Interviewer: A phenylalanine on a helix stands out in this site on an antibiotic biosynthesis monooxygenase from Frankiaceae. Our binder is an antibody Fv.

The target sequence is MSVTVIVKFVVDPTMFGEAHRERAAEFAAVSSDGKAQGCLHHRFVAGEDHVLAVDEWESVEAFQNFFANQTEIPGLMQAAGVSAPPEVSVYQSLNSADSF

The starting design is VH: EVKLHQSGAELVNPGASVKISCKAPGYILKKHYIEWVKQRPGHGLEWIGEIWPFVLKINYNEKFKDKATFTADTSSNTAYMQLSSLTSDDSAVYYCAKPYFDYWGQGTTVTVSS VL: DIELTQSPSSMYASLGERVTITCKASQDVKIWMNWFQQKPGKSPKTLIYHTNKLADGVPSRFSGSGSGQDYSLIISSLEFEDMGIYYCLQINWYSSTFGGGTKLELK

Structure prediction before any mutation:
């Protein structure tokens, strides 16, 4: 059963957005690697003082294995202005008739 | 409100080991890494390292990599730091803290007898 | 690895005085400088995060500024309760670094 994984980066959203545009190929390479390892959906959204990666993964284990072994994410996030490892939250789907 | 509760003061012999606990709400150990910090009497703060149990990542300050060992038990919502081969230089207050140091434990005083 | 040089290491100041504490990083930390206050026997308390953002419950007489490698903490009008030790802190993905601290004492 798929899970929702929210990864919160404490960062200036403007700085992140600039890096996200300037380094688009590197972000795309990381997301392609995630897709190959069980990421079903991936997007970034901006808050007031943070950015979230809002993902769907085939399983918690797939996310854990990808994230633990990914070598490019730390350097890319530092370049985007992220100062520390993110917060990670995992959610089970509440599938219902109102889902789409 | 986050509450980090550390184990009590320790008086230990040189060469021994000590294990300090830091109990956190369960959601903290699932979402966040835990920071560990040293403060010797009359000295500033030193970052020892961090552990993020959920994603199995540990980072040590190179200075402490042979001194400190981090573990965690998610079933008890507790992070641990073990200090080995104790010397008088290890006598200090040790803190655990939430990421970005928003909240700190109360500190655990370790005294290595001479 | 980032080193932080905090100045001065100690100082005396009078009530109502403007106090400035500086922190110089060995490399550009891109506004990720943070400031903490520690009272004797107490855990540190966050004052400023991300160079100039005031933490909840911190009096407005505290402010921060800087960019690149050079950062400052400012107390616009010193009060008795502001005595203690002040630390700058840089956090990066692999490590964190504290400055050496500045002890602030009443003149």
């Amino acid at each position: 059963m798929s899970v929702t994984v929210i990864v919160k980066f404490v960062v200036d959203p403007t700085m992140f957005g600039e890096a996200h545009r300037e380094r688009a190929a590197e972000f795309a390479a990381v997301s392609s690697d995630g897709k190959a390892q069980g990421c079903l959906h991936h997007r970034f959204v901006a808050g007031e003082d943070h950015v979230l990666a809002v993902d769907e993964w085939e399983s918690v284990e797939a996310f854990q294995n990808f994230f633990a072994n990914q070598t490019e994410i730390p350097g890319l996030m530092q370049a985007a202005g992220v100062s520390a490892p993110p917060e990670v939250s995992v959610y089970q789907s509440l599938n219902s008739a109102d889902s789409f | 409100e986050v509450k980090l509760h550390q184990s009590g003061a320790e008086l230990v012999n040189p060469g021994a080991s000590v294990k300090i606990s830091c109990k956190a709400p369960g959601y903290i150990l699932k979402k966040h890494y835990i920071e560990w910090v040293k403060q010797r009497p009359g000295h500033g703060l030193e970052w020892i390292g961090e552990i993020w149990p959920f994603v199995l990542k540990i980072n040590y300050n190179e200075k402490f990599k042979d001194k400190a060992t981090f573990t965690a038990d998610t079933s008890s919502n507790t992070a641990y730091m073990q200090l080995s081969s104790l010397t008088s230089d290890d006598s200090a207050v040790y803190y655990c803290a939430k990421p970005y140091f928003d909240y700190w434990g109360q500190g655990t005083t370790v005294t290595v007898s001479s | 690895d980032i080193e932080l040089t905090q100045s001065p290491s100690s100082m005396y100041a009078s009530l109502g005085e403007r106090v400035t504490i500086t922190c110089k990083a060995s490399q550009d930390v891109k506004i990720w400088m943070n400031w903490f206050q520690q009272k004797p026997g107490k855990s540190p308390k966050t004052l400023i995060y991300h160079t100039n953002k005031l933490a909840d419950g911190v009096p407005s007489r505290f402010s921060g500024s800087g960019s690149g490698q050079d950062y400052s903490l400012i107390i616009s009008s010193l009060e008795f309760e502001d005595m203690g030790i002040y630390y700058c802190l840089q956090i990066n993905w692999y490590s964190s670094t504290f400055g050496g601290g500045t002890k602030l004492e009443l003149k």

Designer: That phenylalanine is F67. Numbering is sequential along each chain; HC and LC mark the antibody's heavy and light chains, and unprefixed residues are the target's. Every structure and binding verdict here is computed rather than measured.

Interviewer: If HC K31→R/HC H32→Y/LC K30→N were built, would it beat the starting design?

Designer: Probably not; it is predicted to fall short. In CDR-H1, HC K31 pairs backbone to backbone with strand residue V88 and HC H32 rests on E87, while LC K30 in CDR-L1 grazes M15. The variant has no reliable placement, leaving the cause unclear. The start remains our template, the best design so far.

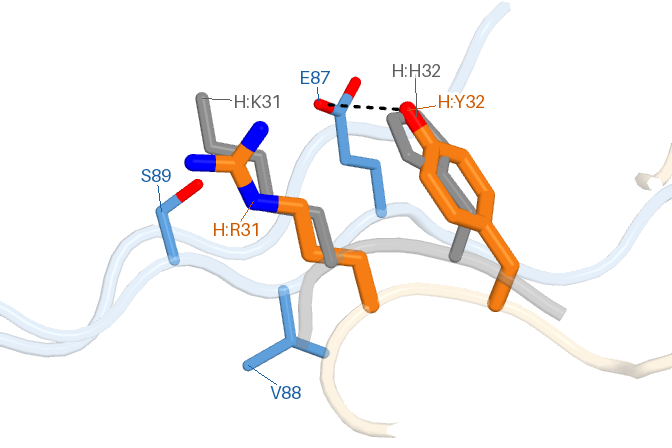
HC K31→R/HC H32→Y is shown with old side chains in gray, new ones in orange, and target E87, V88 and S89 in blue. The close-ups each come from a single predicted structure, whose polar contacts are dashed; the discussion ignores those that don't recur across predictions.

Interviewer: If HC P99→A/LC Y94→L were the only difference, would binding remain the same?

Designer: No, it is predicted to increase, and this becomes the template. HC 99 in CDR-H3 has no steady contact either way, and leucine at LC 94 in CDR-L3 meets P74 as tyrosine does. The benefit may be indirect: HC K57 gains a hydrogen bond to the Q70 backbone, and LC N92 to Q78.

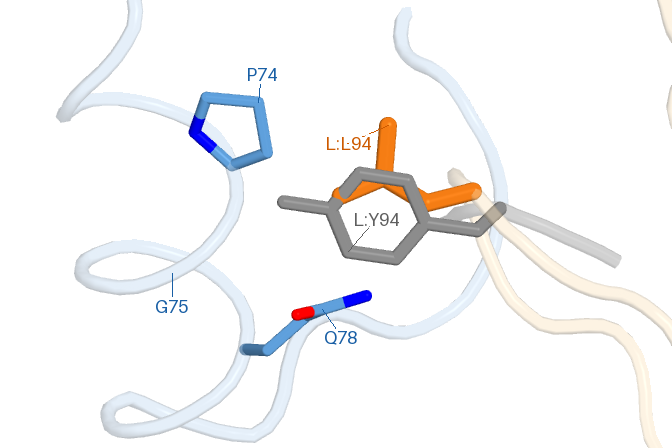
LC Y94→L is shown with target P74, G75 and Q78.

Interviewer: If we make HC K31→R/HC W52→L/LC K30→N, do we lose affinity?

Designer: Yes, predicted affinity falls sharply. In the template, HC K31 forms a salt bridge with E87, and HC W52 in CDR-H2 covers F67 and V88. Leucine offers less nonpolar surface, but the variant's position is too uncertain to assign blame.

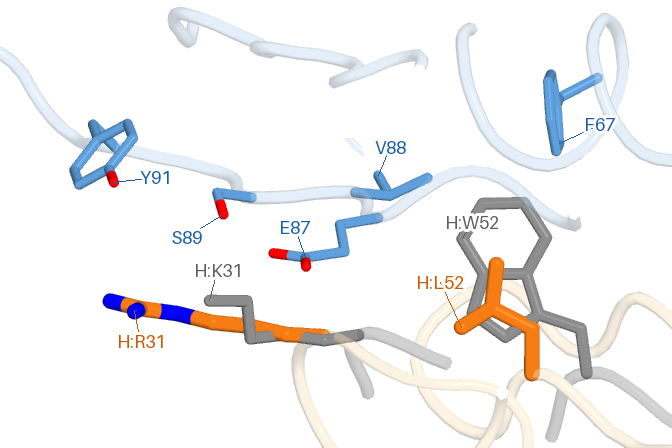
HC K31→R/HC W52→L is shown with target F67, E87 and V88.

Interviewer: In which direction does HC H32→Y/HC Y100→P/LC K30→N push binding?

Designer: Strongly upward in the prediction, so all three join the template. HC Y32 keeps the E87 contact, and LC N30 settles against M15, which lysine only brushes. An uncharged side chain may suit that methionine better. Yet HC P100 merely skims A84, giving up tyrosine's packing against V10 and A84 and its hydrogen bond to the P85 backbone. Proline might compensate by stiffening CDR-H3, but this step isolates nothing.

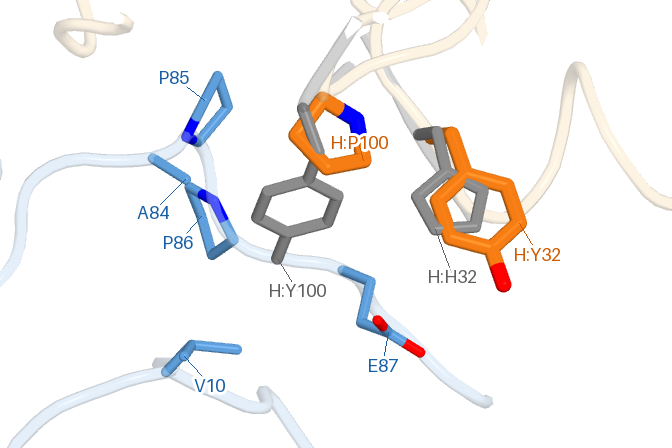
HC Y100→P/HC H32→Y is shown with target V10, A84, P85 and E87.

Interviewer: I'm considering ordering HC K30→T/HC W52→L/LC L94→Y. Does it bind better or worse than the template?

Designer: Far worse, by prediction. In the template, HC K30 hardly reaches V88, HC W52 spans F67 and P86 through V88, and LC L94 meets P74. Shrinking the tryptophan or restoring the tyrosine could hurt, but no dependable arrangement emerges to tell us.

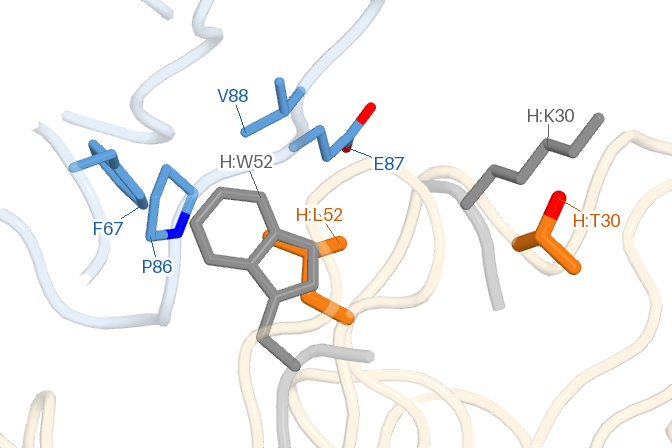
HC W52→L/HC K30→T is shown with target F67, P86, E87 and V88.

Interviewer: For HC Y32→Q/HC K57→Q/LC W93→L, which way does binding change, if at all?

Designer: Downward: modelled binding deteriorates greatly. LC W93 in CDR-L3 nestles among F9, F67, I73, P74, M77, P85 and P86. Leucine keeps only M77 of these, lying instead by Q78, V82 and S83, and backbone hydrogen bonds from LC 91 and LC 93 disappear. Both glutamines find hydrogen bonds to target backbone, so the underfilled hydrophobic pocket is my main suspect.

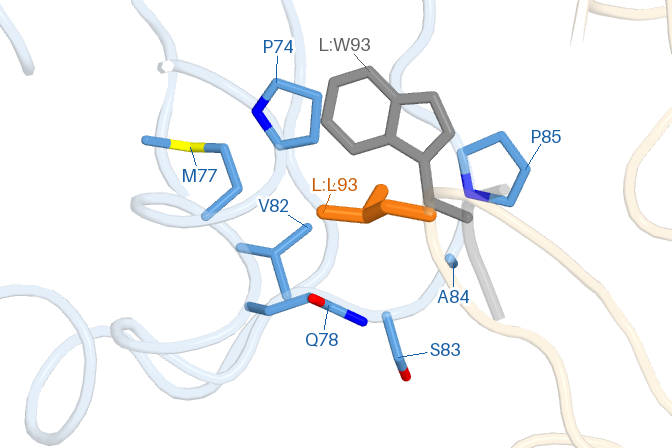
LC W93→L is shown with target P74, M77, Q78 and S83.

Interviewer: Assuming HC K31→R/HC W52→L were built, would it beat the template?

Designer: Probably not; it is expected to fall far short. HC R31 keeps the backbone pairing with V88 but lacks the E87 salt bridge. HC L52 holds only F67, and HC F54 loses V88. New links from HC Y32 to E87 and LC K53 to D49 apparently cannot compensate.

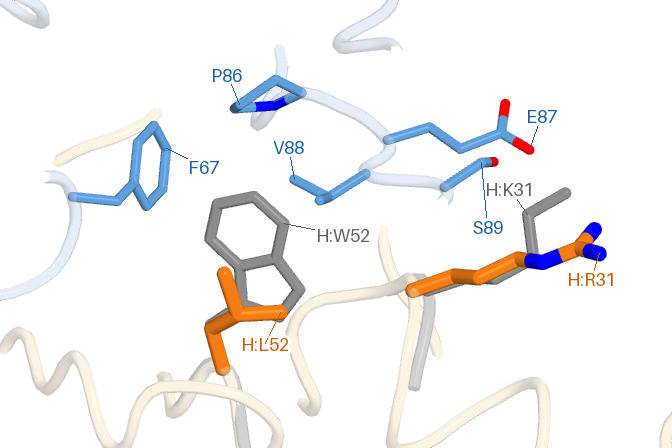
HC K31→R/HC W52→L is shown with target F67, P86, E87 and V88.

Interviewer: With only HC Y33→F/HC F54→Y/LC I91→L changed, would binding stay the same?

Designer: No, it is predicted to decrease steeply. HC F54 in CDR-H2 sits among V60, F63, Q64, V88 and V90, a largely nonpolar hollow where a hydroxyl may be unwelcome. HC Y33 on P85 and LC I91 on A84 change too, and the new contacts are uncertain.

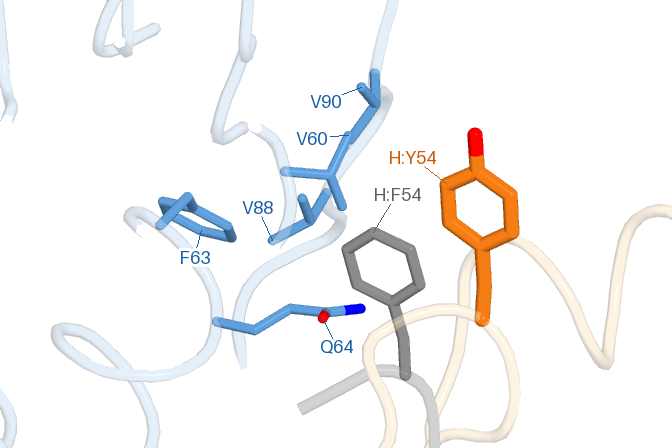
HC F54→Y is shown with target V60, F63, Q64, V88 and V90.

Interviewer: Do we lose affinity with HC F54→L/HC K57→I/LC W32→F?

Designer: Yes, computed affinity drops heavily, with no trustworthy placement. The HC F54 ring goes, along with side chains that hydrogen-bond to target backbone: HC K57 to A68 and LC W32 to G81. Isoleucine and phenylalanine side chains cannot make such bonds, which may contribute.

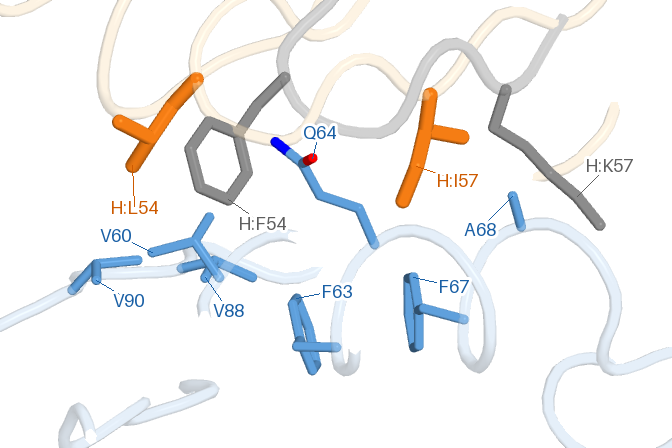
HC F54→L/HC K57→I is shown with target F63, Q64, F67 and A68.

Interviewer: Where does HC Y32→L/HC F54→I/LC N92→K push binding?

Designer: Far downward, as modelled. Branched side chains replace the rings against E87 and in the hollow, and lysine replaces the asparagine bonded to Q78. Poorer fit is plausible, though the variant's geometry is unresolved.

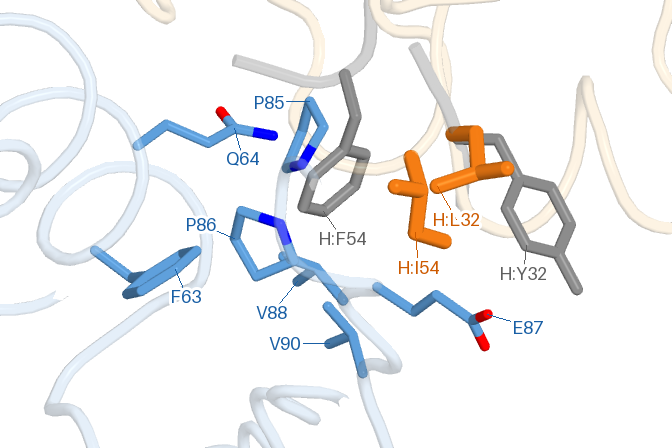
HC F54→I/HC Y32→L is shown with target F63, Q64, E87 and V88.

Interviewer: Suppose I order HC K31→V/HC F54→L/HC K57→V. Is it better or worse?

Designer: Much worse in predicted binding. Valines cannot reproduce the lysines' salt bridge to E87 or hydrogen bond to A68, and leucine may fill the hollow less well than phenylalanine. Without a reliable structure, that remains inference.

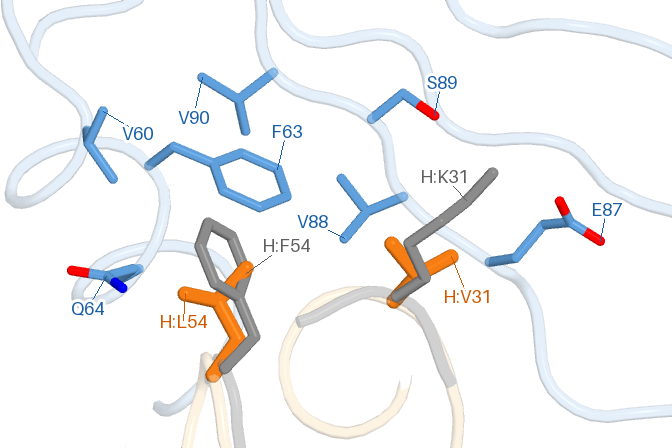
HC F54→L/HC K31→V is laid onto the template's pose beside target V60, F63, E87 and V88.

Interviewer: What is the direction of any change for HC F54→Y/HC P100→L/LC N92→G?

Designer: Downward: predicted binding weakens severely. This step adds the hydroxyl at the hollow again, removes proline's constraint near A84, and deletes the amide that bonds to Q78. Any of these could matter; the variant cannot be placed with confidence.

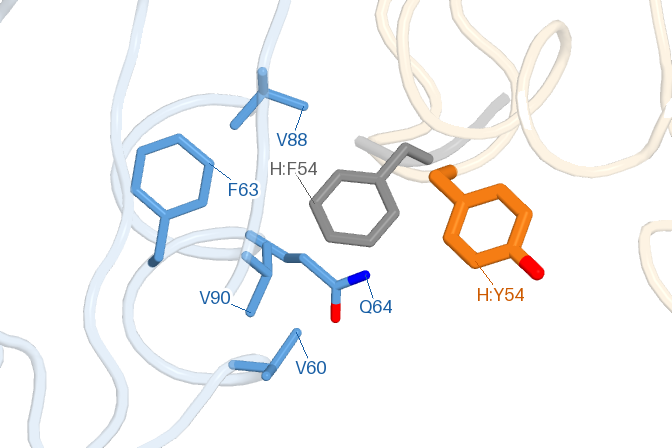
HC F54→Y is laid onto the template's pose beside target V60, F63, Q64 and V90.

Interviewer: Would HC K31→R/HC L56→G, if built, beat the template?

Designer: Probably not; the prediction puts it far behind. HC R31 only grazes P86 through S89, losing both the salt bridge and the backbone pairing, although HC Y32 gains a hydrogen bond to E87. HC 56 in CDR-H2 has no steady contact before or after, so the loosened hold on the strand seems the likelier cause.

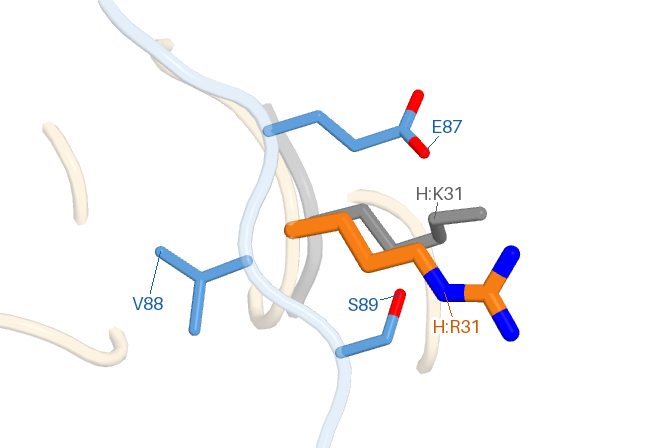
HC K31→R is shown with target E87, V88 and S89.

Interviewer: Would binding remain the same with LC W32→S/LC I91→F/LC W93→Q?

Designer: No, a large decrease is expected. Serine removes the ring lying against V10 and S83, phenylalanine adds bulk beside A84, and polar glutamine replaces the tryptophan in the hydrophobic pocket. Each looks costly, though the resulting contacts are unknown.

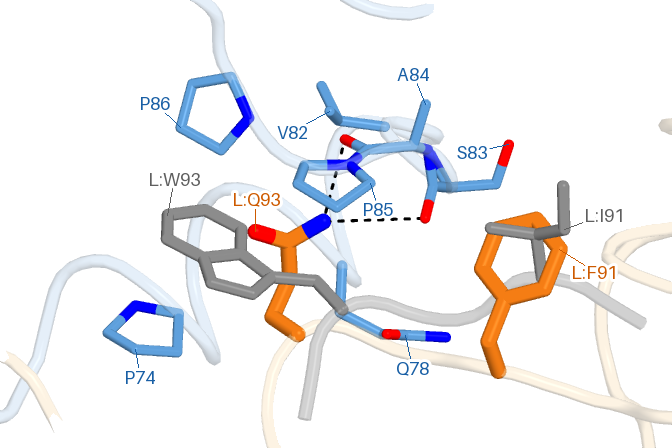
LC W93→Q/LC I91→F is shown with target P74, Q78, S83 and A84.

Interviewer: If we make HC K31→R/HC W52→L/HC L56→G, do we lose affinity?

Designer: No, predicted affinity rises greatly, and this becomes the template. HC R31 loses the salt bridge but keeps the V88 pairing, HC L52 retains only F67, and HC G56 makes no steady contact. LC N30 gains packing against G81 and a backbone hydrogen bond to S83, while HC F54 loses V88 and LC W32 loses S83.

Those contacts hardly explain the gain. With the same arginine, either HC W52→L or HC L56→G alone fares far worse, so they appear to depend on each other. Perhaps flexible glycine lets CDR-H2 settle around the smaller leucine.

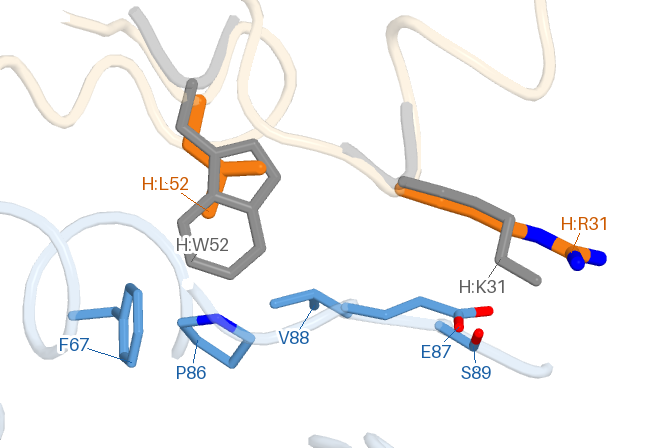
HC K31→R/HC W52→L is shown with target F67 and P86 through S89.

Interviewer: In which direction does HC V55→A/LC W93→V push binding?

Designer: Steeply downward in the prediction. HC V55 lies against Q64, F67 and A68, and LC W93 fills its pocket. Shrinking both probably leaves gaps, although no clear binding arrangement emerges.

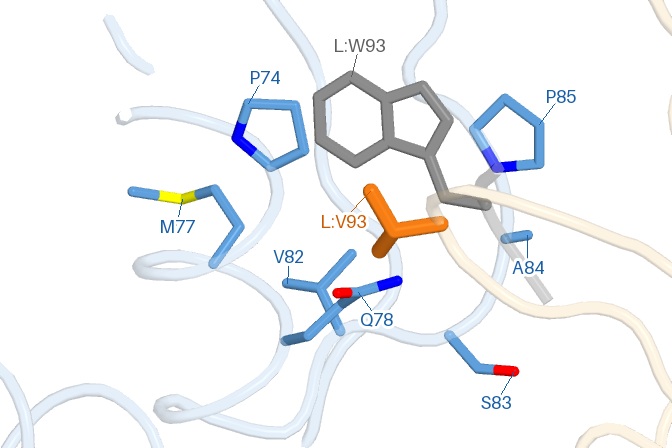
LC W93→V is laid onto the template's pose beside target P74, M77, Q78 and P85.

Interviewer: Which design comes out best overall?

Designer: The one carrying HC K31→R/HC H32→Y/HC W52→L/HC L56→G/HC P99→A/HC Y100→P/LC K30→N/LC Y94→L. It is predicted to bind far better than the start, with a confidently modelled interface.

Its sequence is VH: EVKLHQSGAELVNPGASVKISCKAPGYILKRYYIEWVKQRPGHGLEWIGEILPFVGKINYNEKFKDKATFTADTSSNTAYMQLSSLTSDDSAVYYCAKAPFDYWGQGTTVTVSS VL: DIELTQSPSSMYASLGERVTITCKASQDVNIWMNWFQQKPGKSPKTLIYHTNKLADGVPSRFSGSGSGQDYSLIISSLEFEDMGIYYCLQINWLSSTFGGGTKLELK

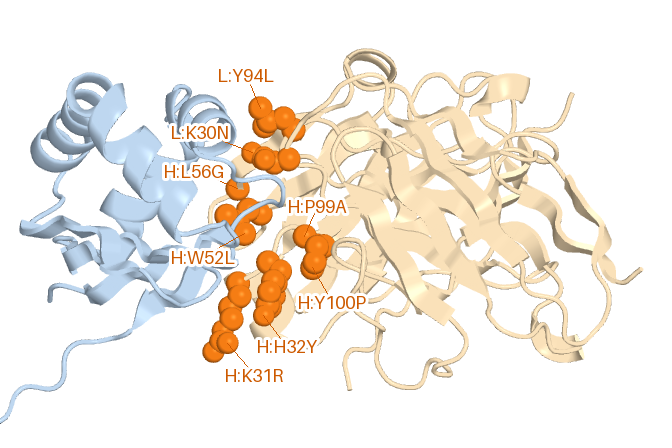
The final complex shows the target in pale blue and the binder in pale orange, with side chains that differ from the start as orange spheres.

Interviewer: What does this target want from a binder?

Designer: The predictions favor aromatic anchors: tryptophan at LC 93 in the pocket around F67, P74 and M77, and phenylalanine at HC 54 against V60, Q64 and V90. Every variant replacing either fares far worse, though always alongside other substitutions.

Around them, they favor backbone pairing between HC 31 and V88, tyrosines at HC 32 and HC 33 along P85 through E87, and nonpolar packing from HC V55, LC W32, LC I91 and LC L94. HC K57, LC N30 and LC N92 supply hydrogen bonds.

They argue against shrinking the anchors or making them more polar. Arginine at HC 31, leucine at HC 52 and glycine at HC 56 are favored only as a complete set, so avoid adopting them piecemeal, even though HC 56 has no steady contact with the target.